Nanobody mutations against a putative DNA-binding protein from Enterobacterales

The nanobody covered a largely helical face of this putative DNA-binding protein, along with a loop that follows one of the helices and part of the N-terminal tail. Every structure here was computed, and every effect on binding came from a prediction model's rating of the interface, with nothing measured.

Target sequence, possibly a single domain of the protein: MPVSDTPEQAENMRIRAELVTIINNWIEQQGFSQAQAASALGVTQPRISELARGKIQIFSIDKLITMMAHAGLHIQRIEVQYPHAA

Starting nanobody: QVQLVESGGGSVQAGGSLRLSCAASGTTSSIYTMGWFRQAPGKEREGVAALLTLLGRTYYADSVKGRFTVSLDNAKNTVYLQMNSLKPEDTALYYCAATKGLPVRPLRADQYDYWGQGTQVTVSA

The two are predicted to dock like this:
């Protein structure tokens, strides 16, 4: 399954998966065609097709945040789980 | 390049339980979604449950919510479907499916690239 070679890579991929899921759900909620989604997110239609298929390995976190900002999607809060004080 | 093998099917009386397994092999490192589908005689194949492997997020058809649970053992590359409170209408050939993507509609069969051969589940009254 999708376990990366390092914990750092695994966390990065998990965050990409979350952002891609958020963007794709938003596209669905808006009822956008791929052309409309491309315009709203500031990317080409082939990039929207890749996003729709969940090809998270080709989208950096930086790129995903840039796409969200272009569309007016803003992250309001980031919540972190800290290690146990065992 | 990805092979899926289902097991755990069989016959059971209504109210019983079964656990299906789907072992994945081959190039599995980028499988981000696993799903369970079923097809009864004379009916269209329908999505039953799905799991996003990176996020642990699960999806269920309304007809099975509260009765079925999908789970993943990542170390064994195996996804499970625990089926409780089985009904005769759950009788079907159950298929495991996988894709290297994150589909928006994970209970849609056209979102999946790899398929198992199926395992029969029969629930008698």
């Amino acid at each position: 399954m999708p376990v990366s070679d390092t914990p750092e890579q695994a966390e990065n991929m998990r965050i990409r998966a979350e952002l891609v899921t958020i963007i794709n759900n938003w596209i669905e909620q808006q009822g956008f065609s791929q052309a409309q989604a491309a315009s709203a997110l500031g990317v080409t239609q082939p990039r929207i097709s890749e996003l729709a298929r969940g090809k998270i390995q080709i989208f950096s976190i930086d790129k995903l945040i840039t796409m969200m900002a272009h569309a007016g999607l803003h992250i309001q809060r980031i919540e972190v789980q800290y290690p146990h004080a065992a | 390049q990805v092979q899926l093998v289902e097991s755990g099917g069989g016959s059971v009386q209504a109210g019983g339980s079964l656990r299906l397994s789907c072992a994945a092999s081959g190039t599995t490192s980028s499988i981000y979604t696993m799903g369970w589908f079923r097809q009864a005689p004379g009916k269209e194949r329908e999505g039953v449950a799905a799991l996003l492997t990176l996020l642990g997020r699960t999806y269920y058809a309304d007809s099975v919510k509260g009765r079925f649970t999908v789970s993943l053992d990542n170390a064994k590359n195996t996804v499970y479907l625990q089926m409780n409170s089985l009904k005769p209408e759950d009788t079907a050939l159950y298929y495991c499916a996988a894709t290297k993507g994150l589909p928006v509609r994970p209970l849609r069969a056209d979102q999946y690239d790899y398929w198992g051969q199926g395992t029969q589940v029969t629930v008698s009254a």

Residues were numbered sequentially along each chain, without an antibody numbering scheme. At the start, the binder's CDR1 and nearby framework lay against target Met1 and Pro2, with binder Tyr32 also reaching target Ile56. CDR2 covered the target helix from Met13 to Glu18, and CDR3 met target Ala17, Asn24, Glu28 and Arg53. Each mutant was made from the running best and compared with it, and all mutations were in the binder.

The first mutant changed Arg57 to Asn in CDR2, and predicted affinity fell. Arginine had formed a salt bridge with target Glu18, which a short, neutral amide cannot reproduce. The mutant had no reliable pose in which to check this explanation, and it was dropped.

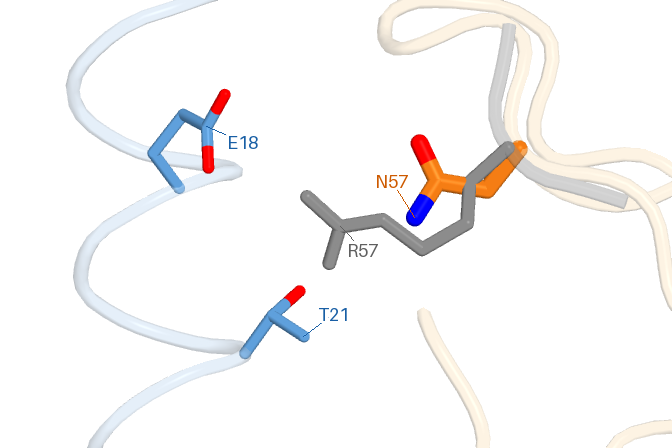
Arg57 to Asn near target Glu18 and Thr21, with the old side chain gray, the new one orange and target residues blue. Each close-up shows one of several predicted models, with close polar atoms joined by dashes; the description keeps to bonds found in a majority of the models.

Leu55 to Phe, also in CDR2, was predicted to be strongly deleterious and was set aside. Leucine had rested against target Arg14, Ala17 and Glu18. A rigid ring may be too bulky for that stretch of helix, although the model could not place the mutant with confidence.

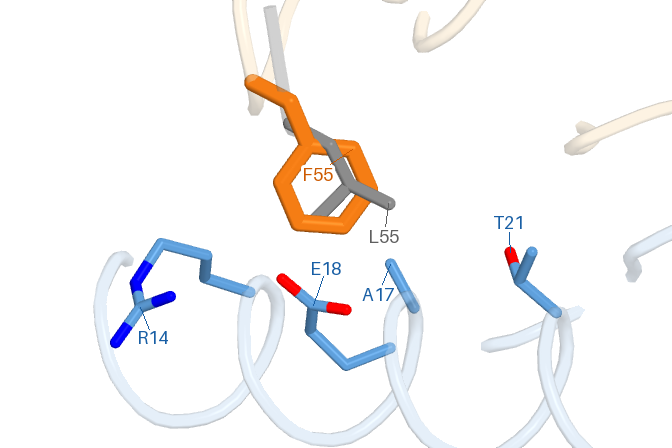
Leu55 to Phe beside target Arg14, Ala17, Glu18 and Thr21.

Gly101 to Tyr in CDR3 was predicted to be neutral. Glycine had only grazed target Arg53 and Gly54, whereas tyrosine lay against both and extended to Lys55 and Gln57. Binder Leu102 and Tyr32 also gained contacts, but binder Ile31 and Asn77 let go of target Met1. Gains and losses may have cancelled, and the starting design remained the running best.

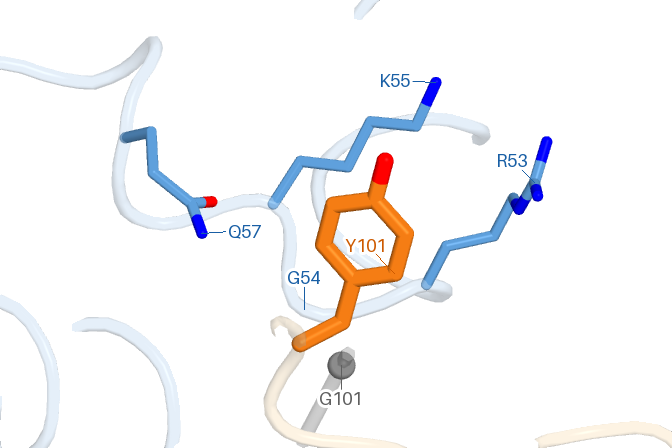
Gly101 to Tyr with target Arg53, Gly54, Lys55 and Gln57.

With Ser29 to Ile in CDR1, the modelled interaction got much weaker. Serine had made only glancing contact with target Met1, Pro2 and Val3, and no dependable pose emerged for isoleucine. The contacts did not explain so large a loss, and serine stayed.

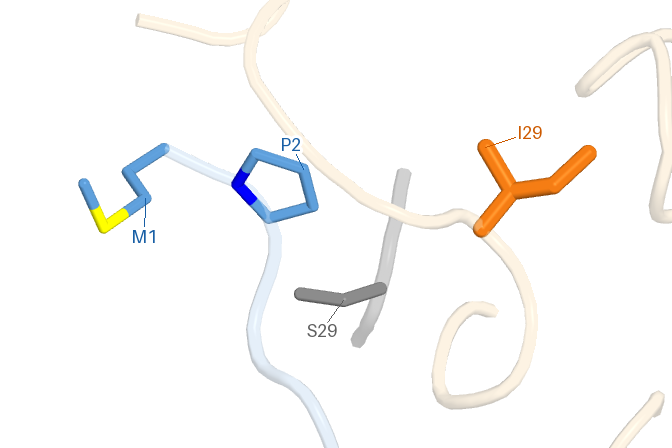
Ser29 to Ile near target Met1 and Pro2.

The next mutant combined Met34 to Val in CDR1 with Val104 to Arg in CDR3. Predicted affinity rose, and it became the running best. Position 34 still touched target Met1. Val104 had contacted target Asn24 and Glu28; arginine kept these, reached Ile27 and Ala52, and hydrogen-bonded to Asn24 and, backbone to backbone, to Ala52. Binder Leu102 gained contacts with target Gly54 and Ile56, and binder Tyr32 with target Met13. A long side chain with a positive tip plausibly suited this partly hydrophobic, partly acidic patch, but the pair shared the credit.

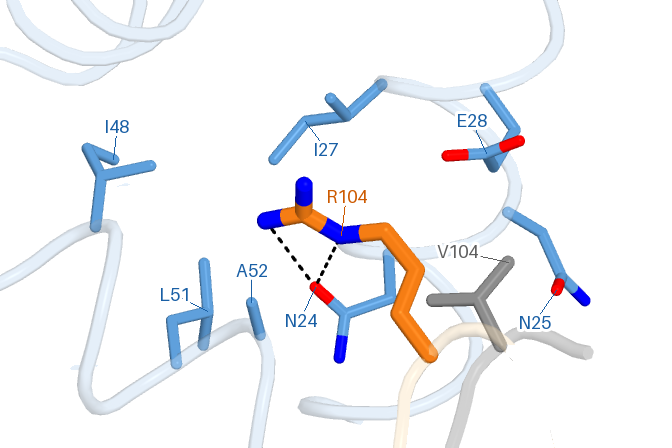
Val104 to Arg among target Asn24, Ile27, Glu28 and Ala52.

Leu102 to Val in CDR3 was predicted to be highly beneficial and was carried forward. Valine kept leucine's contacts with target Ala17 and Ile56 and the backbone hydrogen bond to Gly54, but lost the one to Arg53. Binder Tyr32 came away from target Pro2 and Met13, and binder Val34 from target Met1. These losses did not account for the gain; perhaps the smaller, branched side chain seated the loop better.

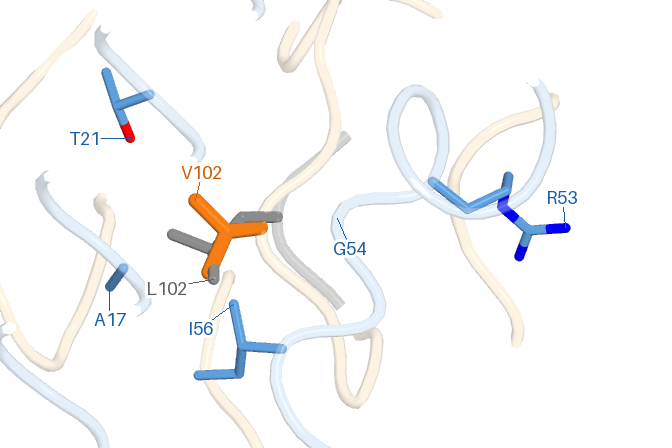
Leu102 to Val with target Ala17, Arg53, Gly54 and Ile56.

Arg57 to His in CDR2, together with Arg105 to Ile in CDR3, was far inferior by the score and was discarded. The arginines had formed salt bridges with target Glu18 and Glu28, respectively. The binder shifted, leaving histidine against target Ile22 and isoleucine against Glu28. Loss of charge pairing was a likely cause, though it could not be assigned to either site.

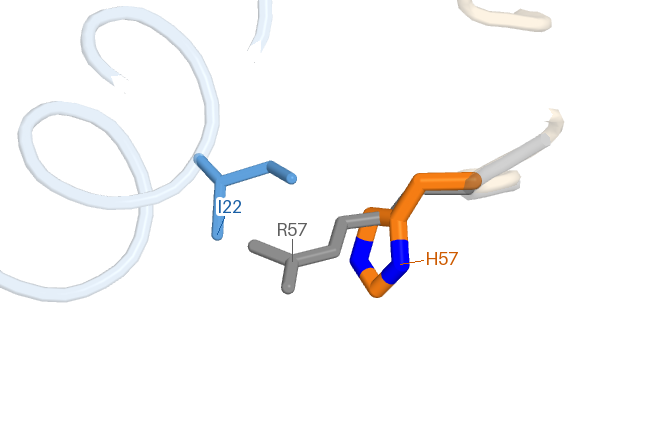
Arg57 to His near target Ile22, with the old binder laid onto the new pose.

Pairing Thr53 to Ile in CDR2 with Arg104 to Met lowered predicted affinity sharply, so neither was kept. Threonine had scarcely met target Met1, while isoleucine contacted both Met1 and Pro2. Methionine retained much of arginine's packing but lost the hydrogen bond to target Asn24 and the contact with Ile27. Extra contact with the tail apparently offered no adequate compensation.

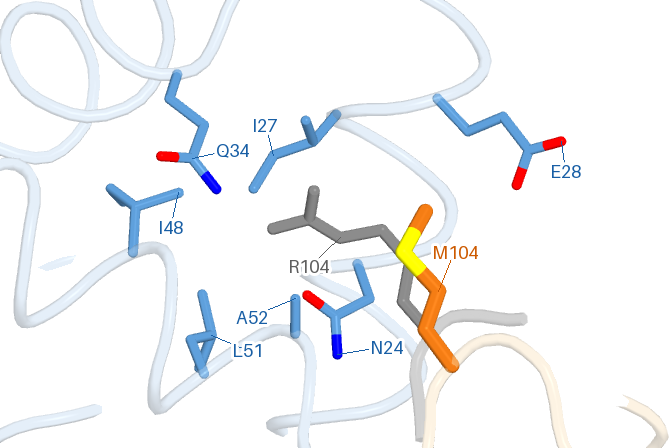
Arg104 to Met among target Asn24, Ile27, Glu28 and Ala52.

Tyr32 to Glu in CDR1 with Pro103 to Ala in CDR3 was predicted to be very harmful and was not retained. Tyrosine had leaned on target Ile56, and proline had brushed Ala52, Arg53 and Gly54. A charge beside isoleucine or a looser CDR3 could have been responsible, but the mutant's pose was too uncertain to tell.

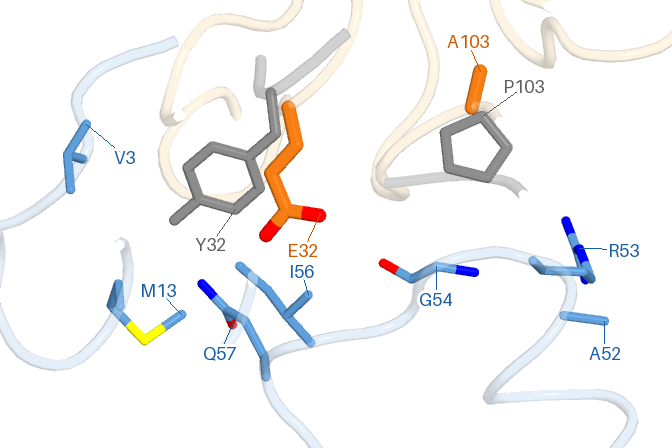
Tyr32 to Glu and Pro103 to Ala, with target Ala52, Arg53, Gly54 and Ile56.

Lys100 to Pro in CDR3 left predicted affinity about level, and the running best stood. Both residues hydrogen-bonded to target Gln57 through their backbone, which suggested that the side chain mattered little. Binder Tyr32 and Val34 regained contact with the target's tail, to no evident benefit.

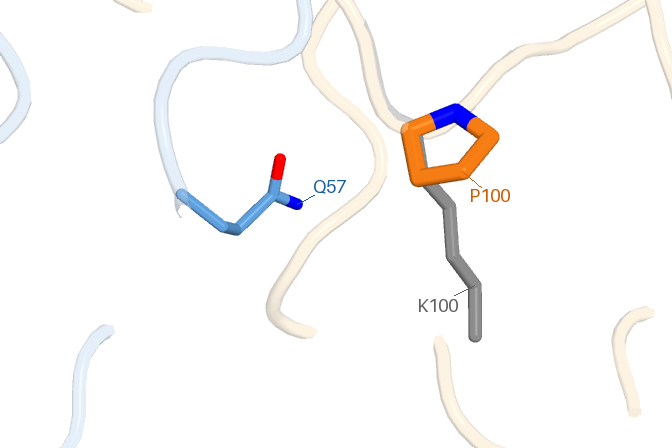
Lys100 to Pro beside target Gln57.

Arg104 to Leu, on its own, made the modelled interaction much weaker and was rejected. Leucine touched target Asn24, Asn25 and Glu28, but lost the contacts with Ile27 and Ala52 and the hydrogen bonds to Asn24 and Ala52. This isolated the value of arginine, whose reach and polar tip a hydrophobic side chain seemed unable to replace.

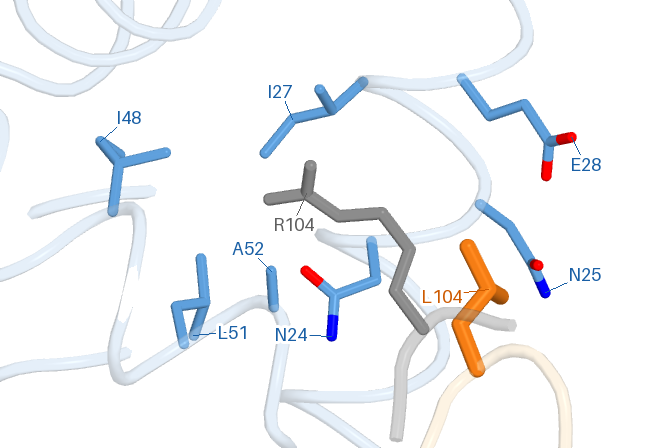
Arg104 to Leu among target Asn24, Asn25, Ile27, Glu28 and Ala52.

Ile31 to Val in CDR1 was predicted to be harmless. Isoleucine by then had no stable contact with the target, and valine picked up target Met1. Touching the tail again seemed to count for little, and the mutation was not adopted.

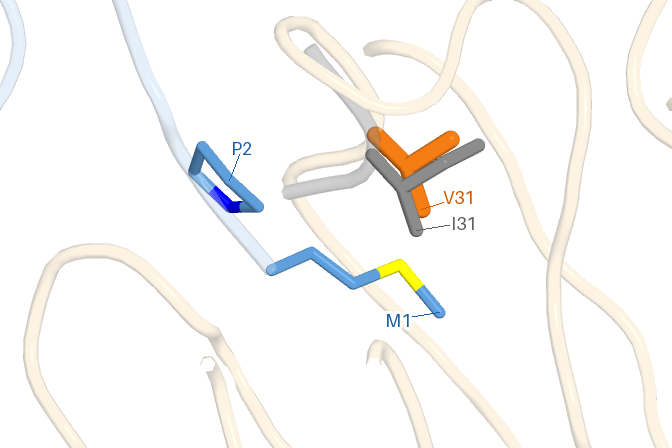
Ile31 to Val near target Met1 and Pro2.

For Ser29 to Arg, the predicted effect was neutral. A backbone hydrogen bond to target Val3 gave way to a salt bridge with Asp5, apparently an even exchange, and serine was kept. Since arginine fitted, size alone could not explain the earlier isoleucine result.

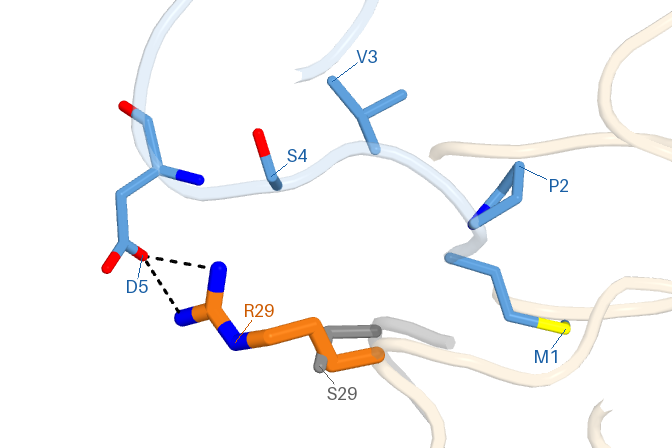
Ser29 to Arg along the target tail from Met1 to Asp5.

Predicted affinity fell steeply with Leu52 to Lys in CDR2, which was dropped. Leucine had been in only faint contact with target Thr21, and lysine found no lasting partner. Binder Arg104 lost its hydrogen bond to target Asn24 and its contact with Ile27, despite small gains elsewhere. The damage may therefore have been indirect, through the positioning of CDR3.

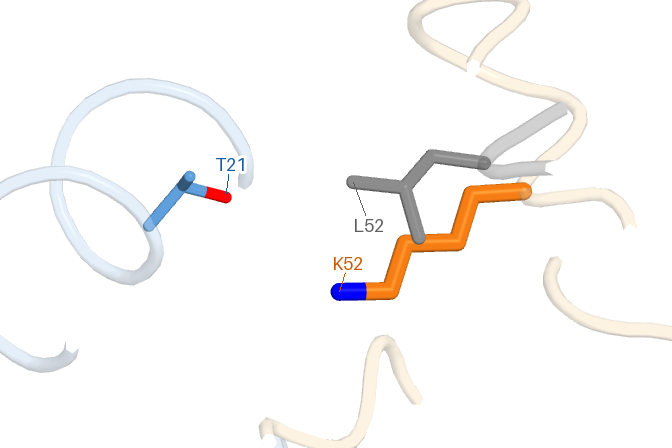
Leu52 to Lys near target Thr21.

Gly101 to Tyr was then tried in the background of Val34, Val102 and Arg104. It was superior by the score and became the running best. The ring again replaced glycine's slight contact with broad packing against target Arg53, Gly54, Lys55 and Gln57, and binder Gln111 gained a backbone hydrogen bond to target Arg53. No contacts were lost this time, which may be why a previously neutral mutation now helped.

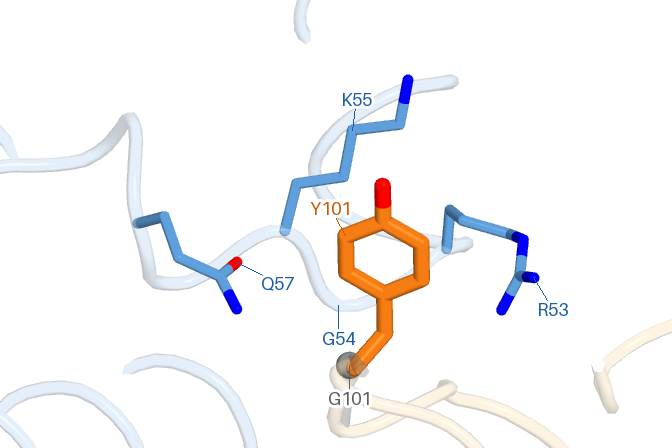
Gly101 to Tyr against target Arg53, Gly54, Lys55 and Gln57.

Leu54 to Glu in CDR2 with Arg104 to Ala was predicted to be deleterious and was not carried forward. Leucine had covered target Met13, Arg14 and Ala17, while glutamate touched only Arg14 and formed no salt bridge. Alanine kept the backbone bond to target Ala52 but lost Ile27, Glu28 and the hydrogen bond to Asn24. Either loss could have contributed.

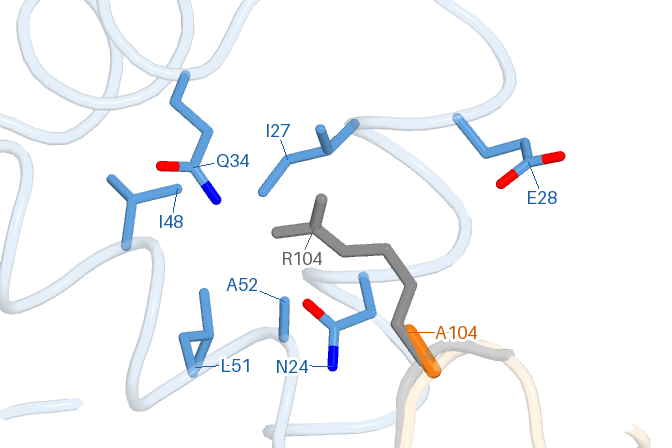
Arg104 to Ala among target Asn24, Ile27, Glu28 and Ala52.

The modelled interaction weakened greatly with Tyr32 to Arg plus Thr99 to Pro in CDR3, and both were discarded. Tyrosine had contacted target Ile56, and threonine had only skimmed Arg53. No trustworthy pose remained, so a charge at position 32 could not be separated from a possible backbone distortion by proline.

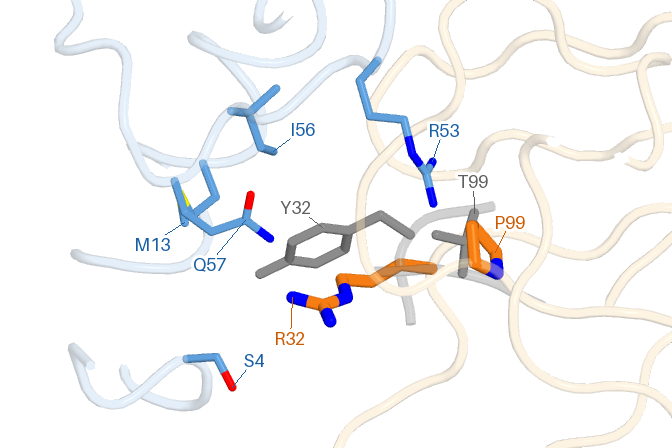
Tyr32 to Arg and Thr99 to Pro near target Arg53 and Ile56, with the mutant laid onto the earlier design's pose.

Leu55 to Lys was far inferior by the score, and leucine stayed. It had sat against target Ala17 and Glu18, whereas lysine hardly reached them and formed no salt bridge. Binder Leu54 also lost target Ala17. Together with the phenylalanine result, this suggested a need for a compact hydrophobic side chain, despite the nearby acid.

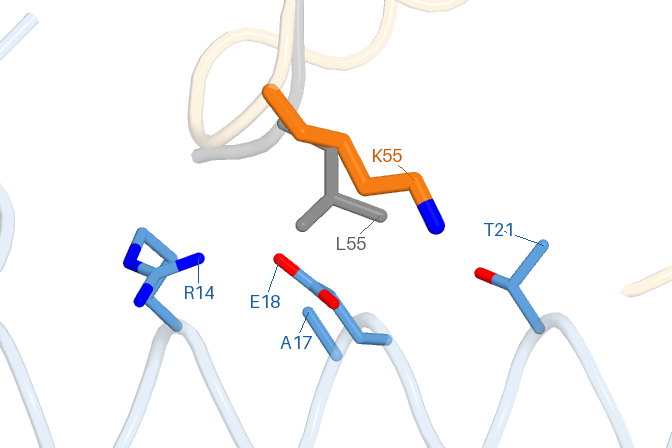
Leu55 to Lys beside target Arg14, Ala17, Glu18 and Thr21.

Arg104 to Thr with Gln111 to Arg, both in CDR3, was predicted to be severely harmful and was rejected. Threonine kept the backbone bond to target Ala52 and still touched Asn24, but lost the hydrogen bond to Asn24 and the contacts with Ile27 and Glu28. Glutamine's backbone bond to target Arg53 disappeared, and Arg111 had no consistent partner. Shortening at position 104 and like-charge repulsion at 111 were both plausible causes.

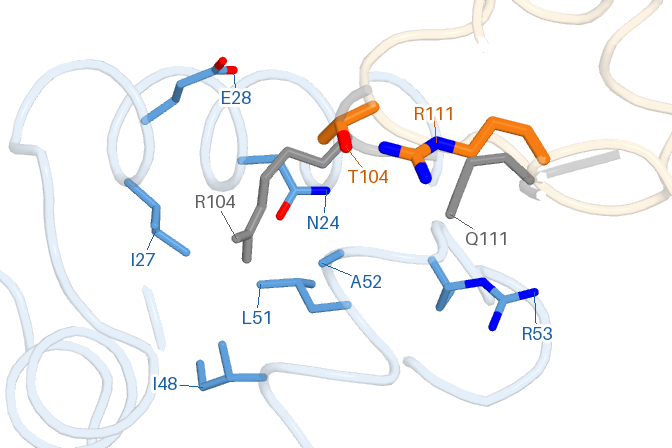
Arg104 to Thr and Gln111 to Arg, with target Asn24, Ile27, Glu28, Ala52 and Arg53.

The best design overall carried Met34 to Val, Gly101 to Tyr, Leu102 to Val and Val104 to Arg. Its predicted affinity was far above that of the start, and its interface was modelled with confidence.

Final nanobody: QVQLVESGGGSVQAGGSLRLSCAASGTTSSIYTVGWFRQAPGKEREGVAALLTLLGRTYYADSVKGRFTVSLDNAKNTVYLQMNSLKPEDTALYYCAATKYVPRRPLRADQYDYWGQGTQVTVSA

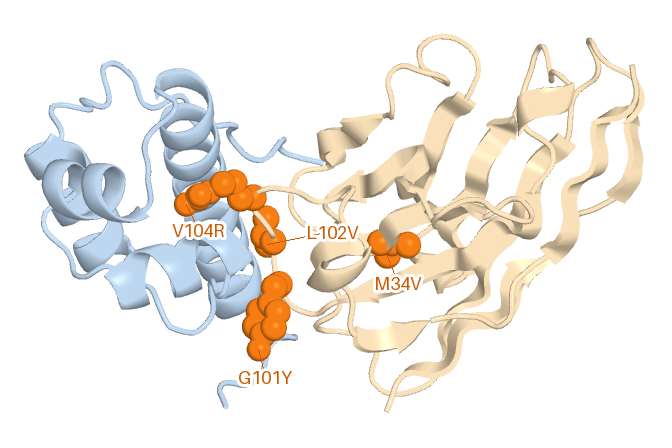
The final complex, with the target pale blue, the binder pale orange and side chains that differ from the start as orange spheres.

The predictions favored an interface carried by CDR3 and supported by CDR2. Binder position 104 called for arginine, spanning target Asn24, Ile27, Glu28 and Ala52, with binder Arg105 pairing with Glu28. The target's Arg53 to Gln57 stretch suited valine at binder position 102 and, once the other mutations were in place, tyrosine at 101. It also took backbone hydrogen bonds from binder positions 100, 102 and 111, a salt bridge from binder Asp113 and packing from binder Tyr32. The target helix from Met13 to Thr21 favored leucine at binder position 55, alongside Leu54, and arginine at 57, although that arginine ended up against target Thr21 rather than paired with Glu18.

The predictions disfavored shorter, uncharged residues at binder position 104, phenylalanine or lysine at 55, lysine at 52, asparagine at 57 and isoleucine at 29. Charges at 32, 54 and 111 were suspect, but were tested only in pairs. New contacts with the target's N-terminal tail brought no clear predicted benefit.